Researcher: The target is an RNA methyltransferase from Lewinellaceae: MRQLEHHEIKNSGKRYPIRLLCPDWRDPRNVGSAFRLADAAGLAGLLLAGSTPQPPNPKIDKTARSTVRSVPYTSSPDPAALLRSAKDEGAYIIALEITDESQSLLQYQLPEAVLTSDQEVILVAGAEDHGVPPELLALCDSSVHLPMFGQNTSMNVAVALGAAVYLLLSKWS

The starting binder is a nanobody: QLQLVESGGGLVQAGGSMRLSCAASRNDNIDITGWHRQAPGKQRELVAKIMGDRTYYADSVKGRFTISRDNTKNTVYLQMNSLKVEDTAVYYCAANDFSTIKRYWGQGTQVTVSS

The predicted pose of the binder on its target:
Amino acid sequence: MRQLEHHEIKNSGKRYPIRLLCPDWRDPRNVGSAFRLADAAGLAGLLLAGSTPQPPNPKIDKTARSTVRSVPYTSSPDPAALLRSAKDEGAYIIALEITDESQSLLQYQLPEAVLTSDQEVILVAGAEDHGVPPELLALCDSSVHLPMFGQNTSMNVAVALGAAVYLLLSKWS
Amino acid sequence: QLQLVESGGGLVQAGGSMRLSCAASRNDNIDITGWHRQAPGKQRELVAKIMGDRTYYADSVKGRFTISRDNTKNTVYLQMNSLKVEDTAVYYCAANDFSTIKRYWGQGTQVTVSS
Repeated sequence: MRQLEHHEIKNSGKRYPIRLLCPDWRDPRNVGSAFRLADAAGLAGLLLAGSTPQPPNPKIDKTARSTVRSVPYTSSPDPAALLRSAKDEGAYIIALEITDESQSLLQYQLPEAVLTSDQEVILVAGAEDHGVPPELLALCDSSVHLPMFGQNTSMNVAVALGAAVYLLLSKWS
Repeated sequence: QLQLVESGGGLVQAGGSMRLSCAASRNDNIDITGWHRQAPGKQRELVAKIMGDRTYYADSVKGRFTISRDNTKNTVYLQMNSLKVEDTAVYYCAANDFSTIKRYWGQGTQVTVSS
């Protein structure tokens, strides 16, 4: 095996019909990380809702770098209204949250109706300090979680999002 | 404003072929997702989709229809071969505009397959 040089790497530029909803996030550095993740994973974009910081913002710009210009985003003051509109357009909404109904992303399978649809998927990632509030959970079609096998009960939100996004992408293969 | 324009429909005999085209009026943050059809008295159904590097086809058209994309023209095509009378419908393309939450539909193009 041989390490490829930078000029040998060709990215497809293709996007998947997956958007990340960031409701009421506090830390603009986490928003910047979400921009980089969306670019790297080929997500369709970000939904920055409620009180979530949005560009222009120096901490977002510093963390996201060029991805703040290349990754599409939409802002809305009301994440519940945004999700209701997305459902009206046929989107499938998945919460990243531990619930009494949540499935481990390691075993999760997308419903056949999603696999046979050309509608988008919205992954809802709750704020680090309060997760996905009940009003938003009530609008989600399913919930998924990352199983925790160690003694630590929490994971850095950017790390968790990276794992969750790539596991979710693997479900279309 | 995003507009989707379908073209290529018309009348064709059973067993014939036809190609539909869908073009978007702009191409930044626009993803043409696939083709749907609505036959008289039936609900609109997904015929074919293109997502990243993958395609999907409804069972009723698999092996006869091919969806493809021309990235240089921001255009998606539906090649329809071995057409059947049951394929008679209005065909619509659909797209997402990832700068909004909205989804867009073309005006539709009639495909009529005569026996």

How does it sit?

Modeller: Every structure and outcome here is computed, not measured in an assay. Numbering runs sequentially along each chain. The binder's CDR3 backbone hydrogen-bonds to target Arg19 and Thr74, while its Phe98 and Ile101 rest against largely nonpolar patches. Binder Thr33, His36, Leu46, Lys49 and Arg103 surround target Asp118, in a loop. CDR2 reaches target Trp172, and CDR1 meets target Pro72.

Researcher: Which way does Arg54→Lys shift affinity?

Modeller: Upward; predicted affinity rises. In CDR2, Arg54 hydrogen-bonds to the backbone of target Trp172, whereas lysine holds no lasting contact. The benefit may be indirect: binder Lys49 gains a hydrogen bond to target Val114's backbone, and binder Asp53 and Phe98 now meet target Lys14 and Glu120, respectively. This candidate becomes the parent, the design that further edits build on.

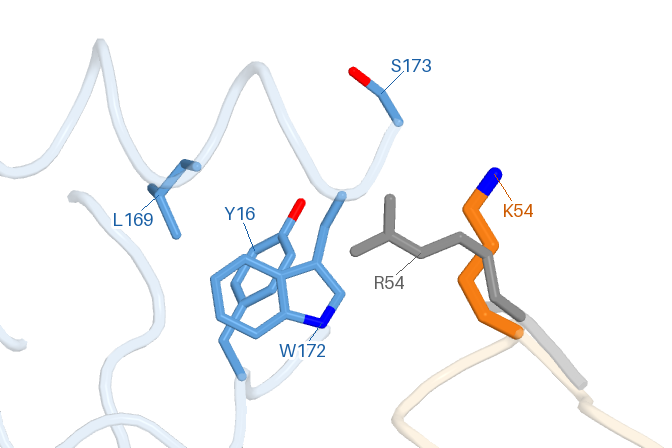
Arg54→Lys, old side chain gray and new orange, with target Tyr16, Trp172 and Ser173 in blue. In every panel, a dashed line is a polar contact in that particular model; the text counts only contacts that most of the models share.

Researcher: Ala94→Leu/Phe98→Ile and the parent bind about equally. True or false?

Modeller: False; predicted binding is far worse. In the parent's CDR3, Ala94 grazes target Asp118, and Phe98 lies against target Arg19, Ala44, Pro72 and Glu120. The candidate cannot be placed reliably, so contacts don't explain the loss.

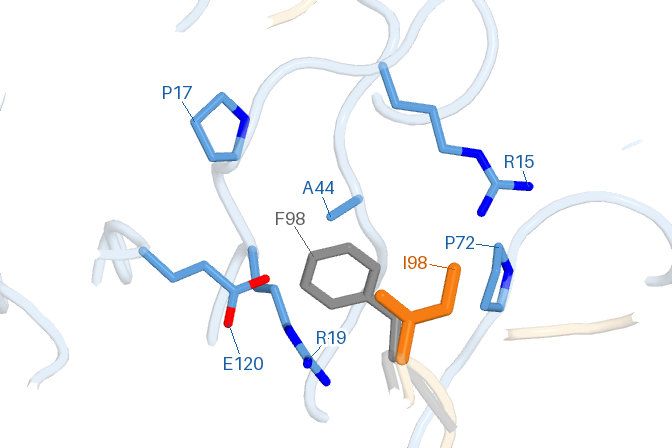
Phe98→Ile with target Arg19, Ala44, Pro72 and Glu120.

Researcher: Would swapping the parent for Met51→Trp/Ala94→Ser/Thr100→Glu improve our binder?

Modeller: No, it is a large predicted setback, with no dependable binding arrangement. The parent's Met51, in CDR2, nestles against target Pro17 and Trp172, its Ala94 skims target Asp118, and its Thr100 backbone bonds to target Arg19. Tryptophan may be too bulky, but any of these edits could be responsible.

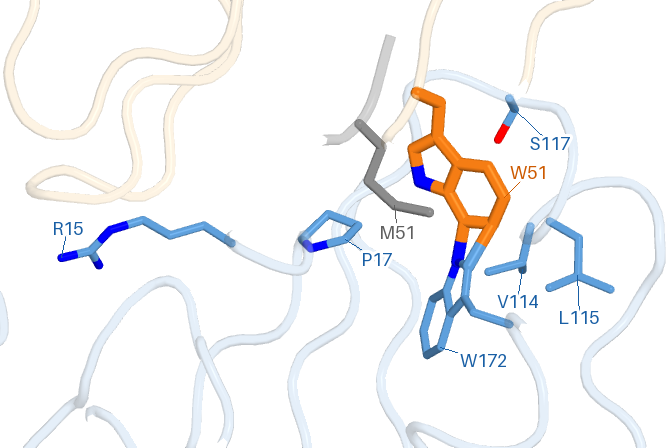
Met51→Trp with target Pro17 and Trp172.

Researcher: Would you expect Thr100→Ser to help engagement?

Modeller: No, modelled engagement seems unaffected, so the parent stays. Serine keeps the backbone hydrogen bond to target Arg19 and adds one to target Thr74. This CDR3 position works through its main chain, which may make threonine's methyl group dispensable.

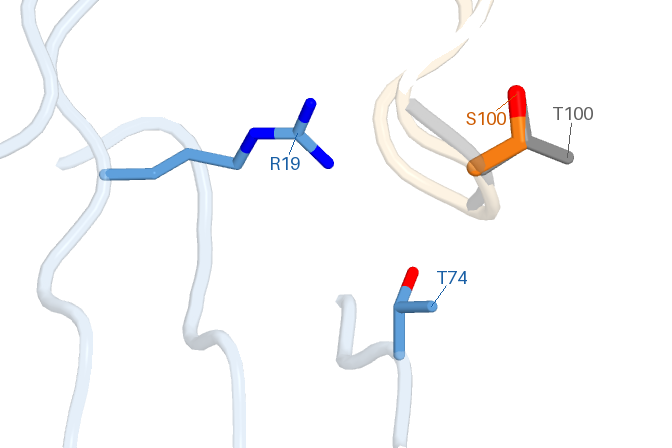
Thr100→Ser with target Arg19 and Thr74.

Researcher: Does Phe98→Tyr/Ile101→Tyr lose or gain affinity?

Modeller: It is predicted to lose a great deal, and no convincing complex emerges. The parent's Phe98 covers target Ala44 and Pro72, while its Ile101 leans on Leu82 and Ser85 in a target helix. Burying hydroxyl groups or crowding that helix could be costly; the edits aren't separated.

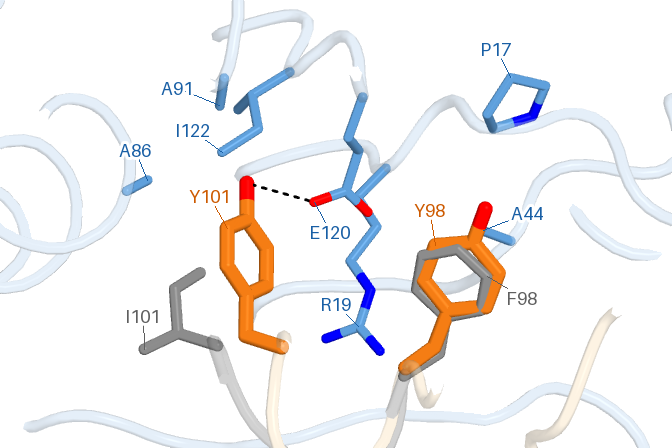
Phe98→Tyr/Ile101→Tyr with target Arg19, Ala44 and Ala86.

Researcher: How does binding shift, if at all, with Asn29→Tyr/Phe98→Leu?

Modeller: Predicted binding shifts upward, making this the parent. In CDR1, Tyr29 keeps asparagine's contact with target Pro72, and aromatic rings generally suit proline. Leu98 retains the backbone bond to target Arg19 and the packing against Arg19, Ala44 and Pro72, but leaves Glu120. Binder Lys102 gains a salt bridge to target Glu89, while binder Arg103 releases target Gln119. Neither edit can take sole credit.

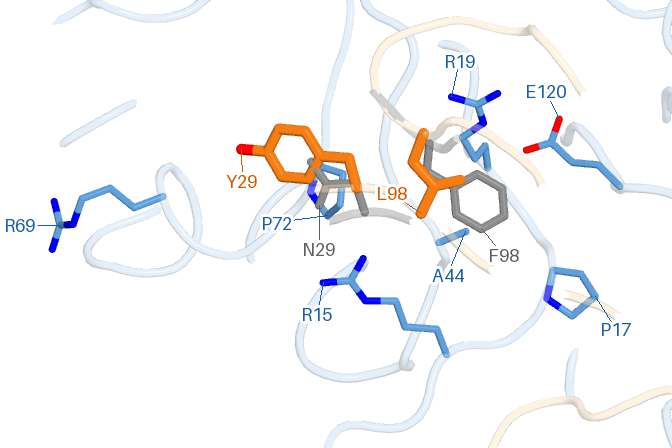
Asn29→Tyr/Phe98→Leu with target Arg19, Ala44 and Pro72.

Researcher: In which direction does Lys49→Asp move affinity?

Modeller: Sharply downward, by prediction. The parent's Lys49, in CDR2, hydrogen-bonds to the backbone of target Leu115 and Ser117 and lies against Asp118. The candidate has no trustworthy placement, plausibly because aspartate is shorter, cannot donate those bonds and brings negative charge toward Asp118.

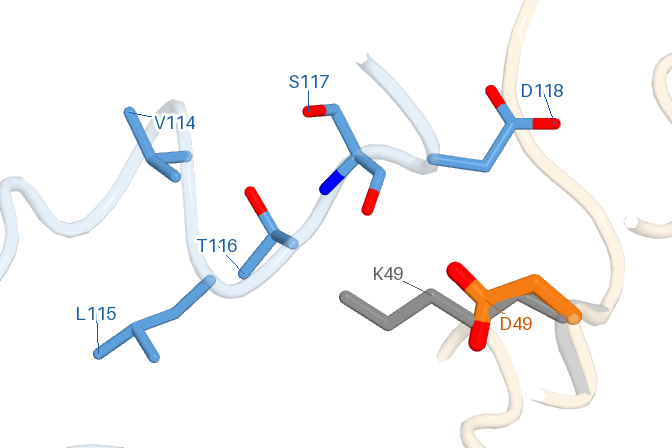
Lys49→Asp overlaid on the parent's pose, with target Leu115, Ser117 and Asp118.

Researcher: True or false: Tyr29→Trp/Tyr56→Gln/Thr100→Ser binds about as well as the parent.

Modeller: False; it is predicted to bind better, and all three edits carry forward. Trp29 extends from target Pro72 to Tyr73. In CDR2, Gln56 hydrogen-bonds to target Leu115's backbone, where the parent's tyrosine has no stable partner. Ser100 keeps the backbone bond to target Arg19. Since that edit alone is neutral in an earlier parent, the gain probably comes from one or both of the others.

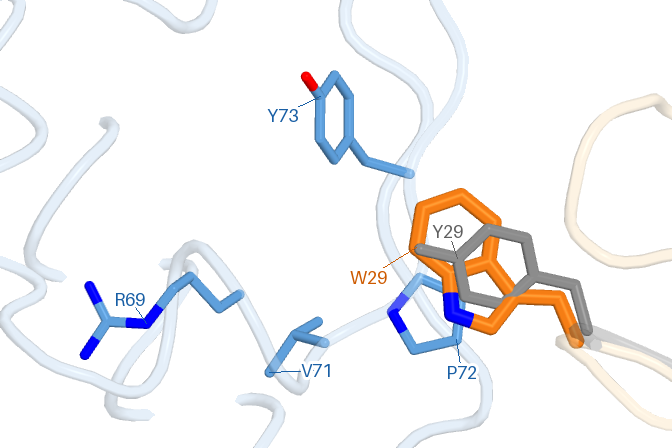
Tyr29→Trp with target Pro72 and Tyr73.

Researcher: Would Asp28→Glu/Trp29→Asn/Gln56→Tyr improve on the parent?

Modeller: No, it is a predicted setback. Binder position 28 makes no persistent contact either way. Asn29 keeps target Pro72 but loses Tyr73, and Tyr56 gives up the bond to target Leu115. Those losses are the likely cause, in unknown shares.

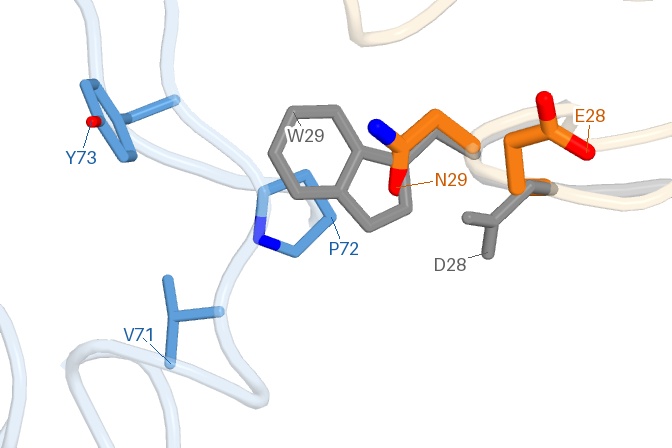
Asp28→Glu/Trp29→Asn with target Val71, Pro72 and Tyr73.

Researcher: Should Met51→Tyr/Ile101→Leu help the binder engage?

Modeller: No, it is expected to hinder engagement greatly. Tyr51 meets target Tyr16, Pro17 and Trp172, as methionine does. Leu101 keeps target Leu82 and Ala86 but trades Ser85 for Leu47. Elsewhere, binder Trp29 exchanges target Tyr73 for Ser70, and binder Leu98 loses its packing against target Arg19 and Ala44, although binder Asp97 gains a backbone bond to Arg19. The altered shapes may unseat neighbouring residues.

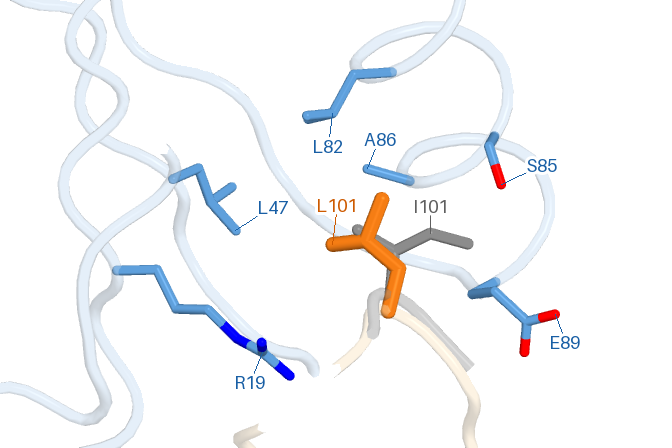
Ile101→Leu with target Leu47, Leu82, Ser85 and Ala86.

Researcher: Does Gly52→Tyr/Asn96→Asp gain or lose affinity?

Modeller: It loses heavily in the prediction, with no clear docking position. The parent's Gly52, in CDR2, bonds backbone to backbone with target Arg15, and its Asn96, in CDR3, brushes target Glu120. A ring might block that close approach, or aspartate might repel the glutamate.

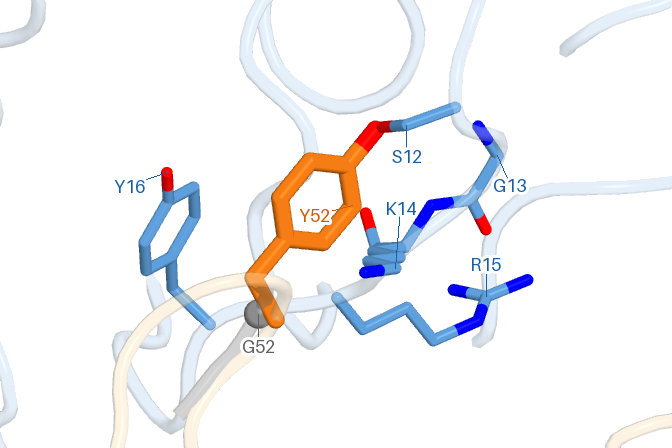
Gly52→Tyr overlaid on the parent's pose, with target Lys14, Arg15 and Tyr16.

Researcher: What shift in binding, if any, comes with Ser99→Gln/Ser100→Tyr?

Modeller: Computed binding shifts far downward. The parent's serines bond through their backbones to Thr74 and Arg19, both in target strands. Larger side chains may prevent CDR3 from lying so close, though the candidate's placement is too uncertain to confirm it.

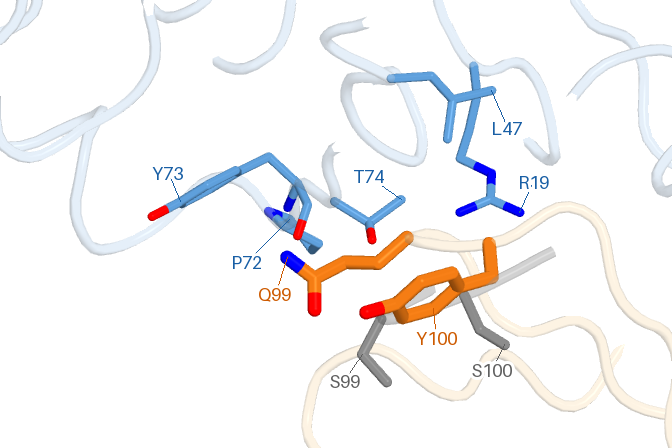
Ser99→Gln/Ser100→Tyr overlaid on the parent's pose, with target Arg19 and Thr74.

Researcher: Predict which way Ile101→Arg moves affinity.

Modeller: Downward; predicted affinity drops steeply, and no reliable complex forms. Ile101 sits against Leu82, Ser85 and Ala86 of the target helix. That mostly nonpolar surface probably accommodates a long, charged side chain poorly.

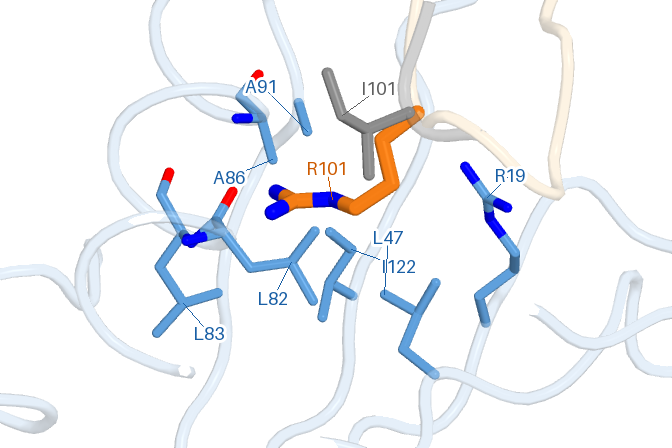
Ile101→Arg overlaid on the parent's pose, with target Leu47, Leu82 and Ala86.

Researcher: Lys54→Trp/Asn96→His roughly matches the parent. True or false?

Modeller: False; modelled binding is worse. Lys54 only skims target Trp172 and Ser173, whereas tryptophan rests on target Lys14. His96 stays marginal, brushing target Asp118 as well as Glu120. Binder Asp53 gains packing and a backbone bond with target Gly13, but binder Met51 loses target Tyr16. These mixed changes don't clearly explain the decline.

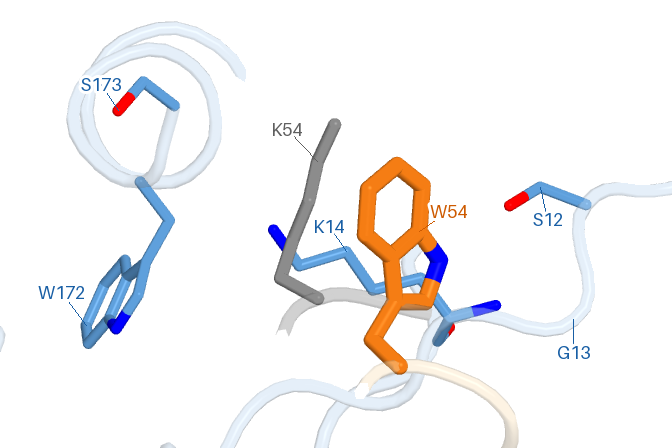
Lys54→Trp with target Gly13, Lys14 and Trp172.

Researcher: Would replacing the parent with Trp29→Leu be an improvement?

Modeller: No, the prediction is a setback. Tryptophan spans target Pro72 and Tyr73, while leucine holds neither. Binder Met51 also loses target Tyr16, though binder Arg103 gains a hydrogen bond to target Gln119. This lone edit suggests that the broad ring offers something a smaller hydrophobic group cannot.

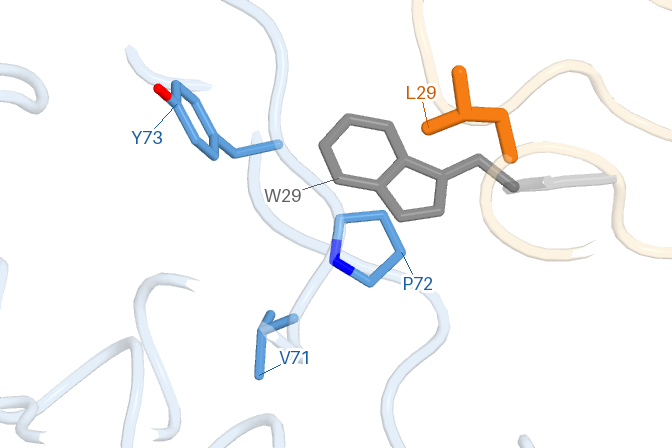
Trp29→Leu with target Val71, Pro72 and Tyr73.

Researcher: Which design ranks highest overall?

Modeller: The one carrying Asn29→Trp/Arg54→Lys/Tyr56→Gln/Phe98→Leu/Thr100→Ser. It is predicted to bind far better than the start, with a confidently modelled interface: QLQLVESGGGLVQAGGSMRLSCAASRNDWIDITGWHRQAPGKQRELVAKIMGDKTQYADSVKGRFTISRDNTKNTVYLQMNSLKVEDTAVYYCAANDLSSIKRYWGQGTQVTVSS

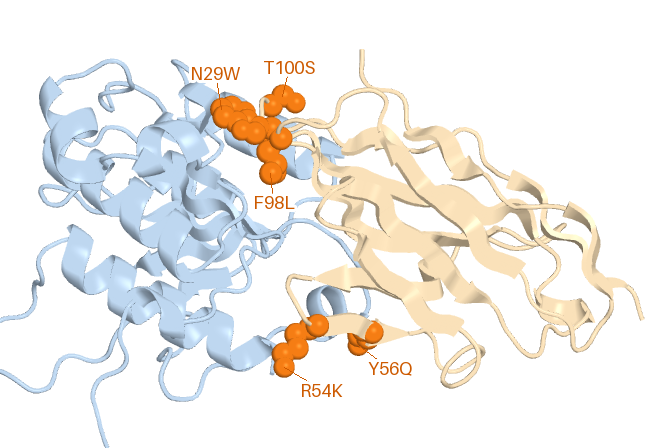
The final complex, target pale blue and binder pale orange, with side chains that differ from the start as orange spheres.

Researcher: What does this target want from a binder?

Modeller: The predictions favor polar and positive partners around the target's Asp118 loop. Binder Thr33 and His36 hydrogen-bond to that aspartate, Arg103 forms a salt bridge with it, and Lys49 and Gln56 bond to the nearby target backbone. Binder Lys102 pairs with target Glu89.

For packing, they favor a broad aromatic at binder position 29 against target Pro72 and Tyr73, Met51 against target Pro17 and Trp172, Leu98 by target Ala44, and Ile101 on the helix. Small residues suit binder positions 52, 99 and 100, where the backbone does the bonding, and lysine is preferred to arginine at 54.

They argue against aspartate at 49, arginine at 101 and leucine at 29. Bulky aromatics at 51, 52, 54, 100 and 101 also look risky, though that evidence comes only from combined edits.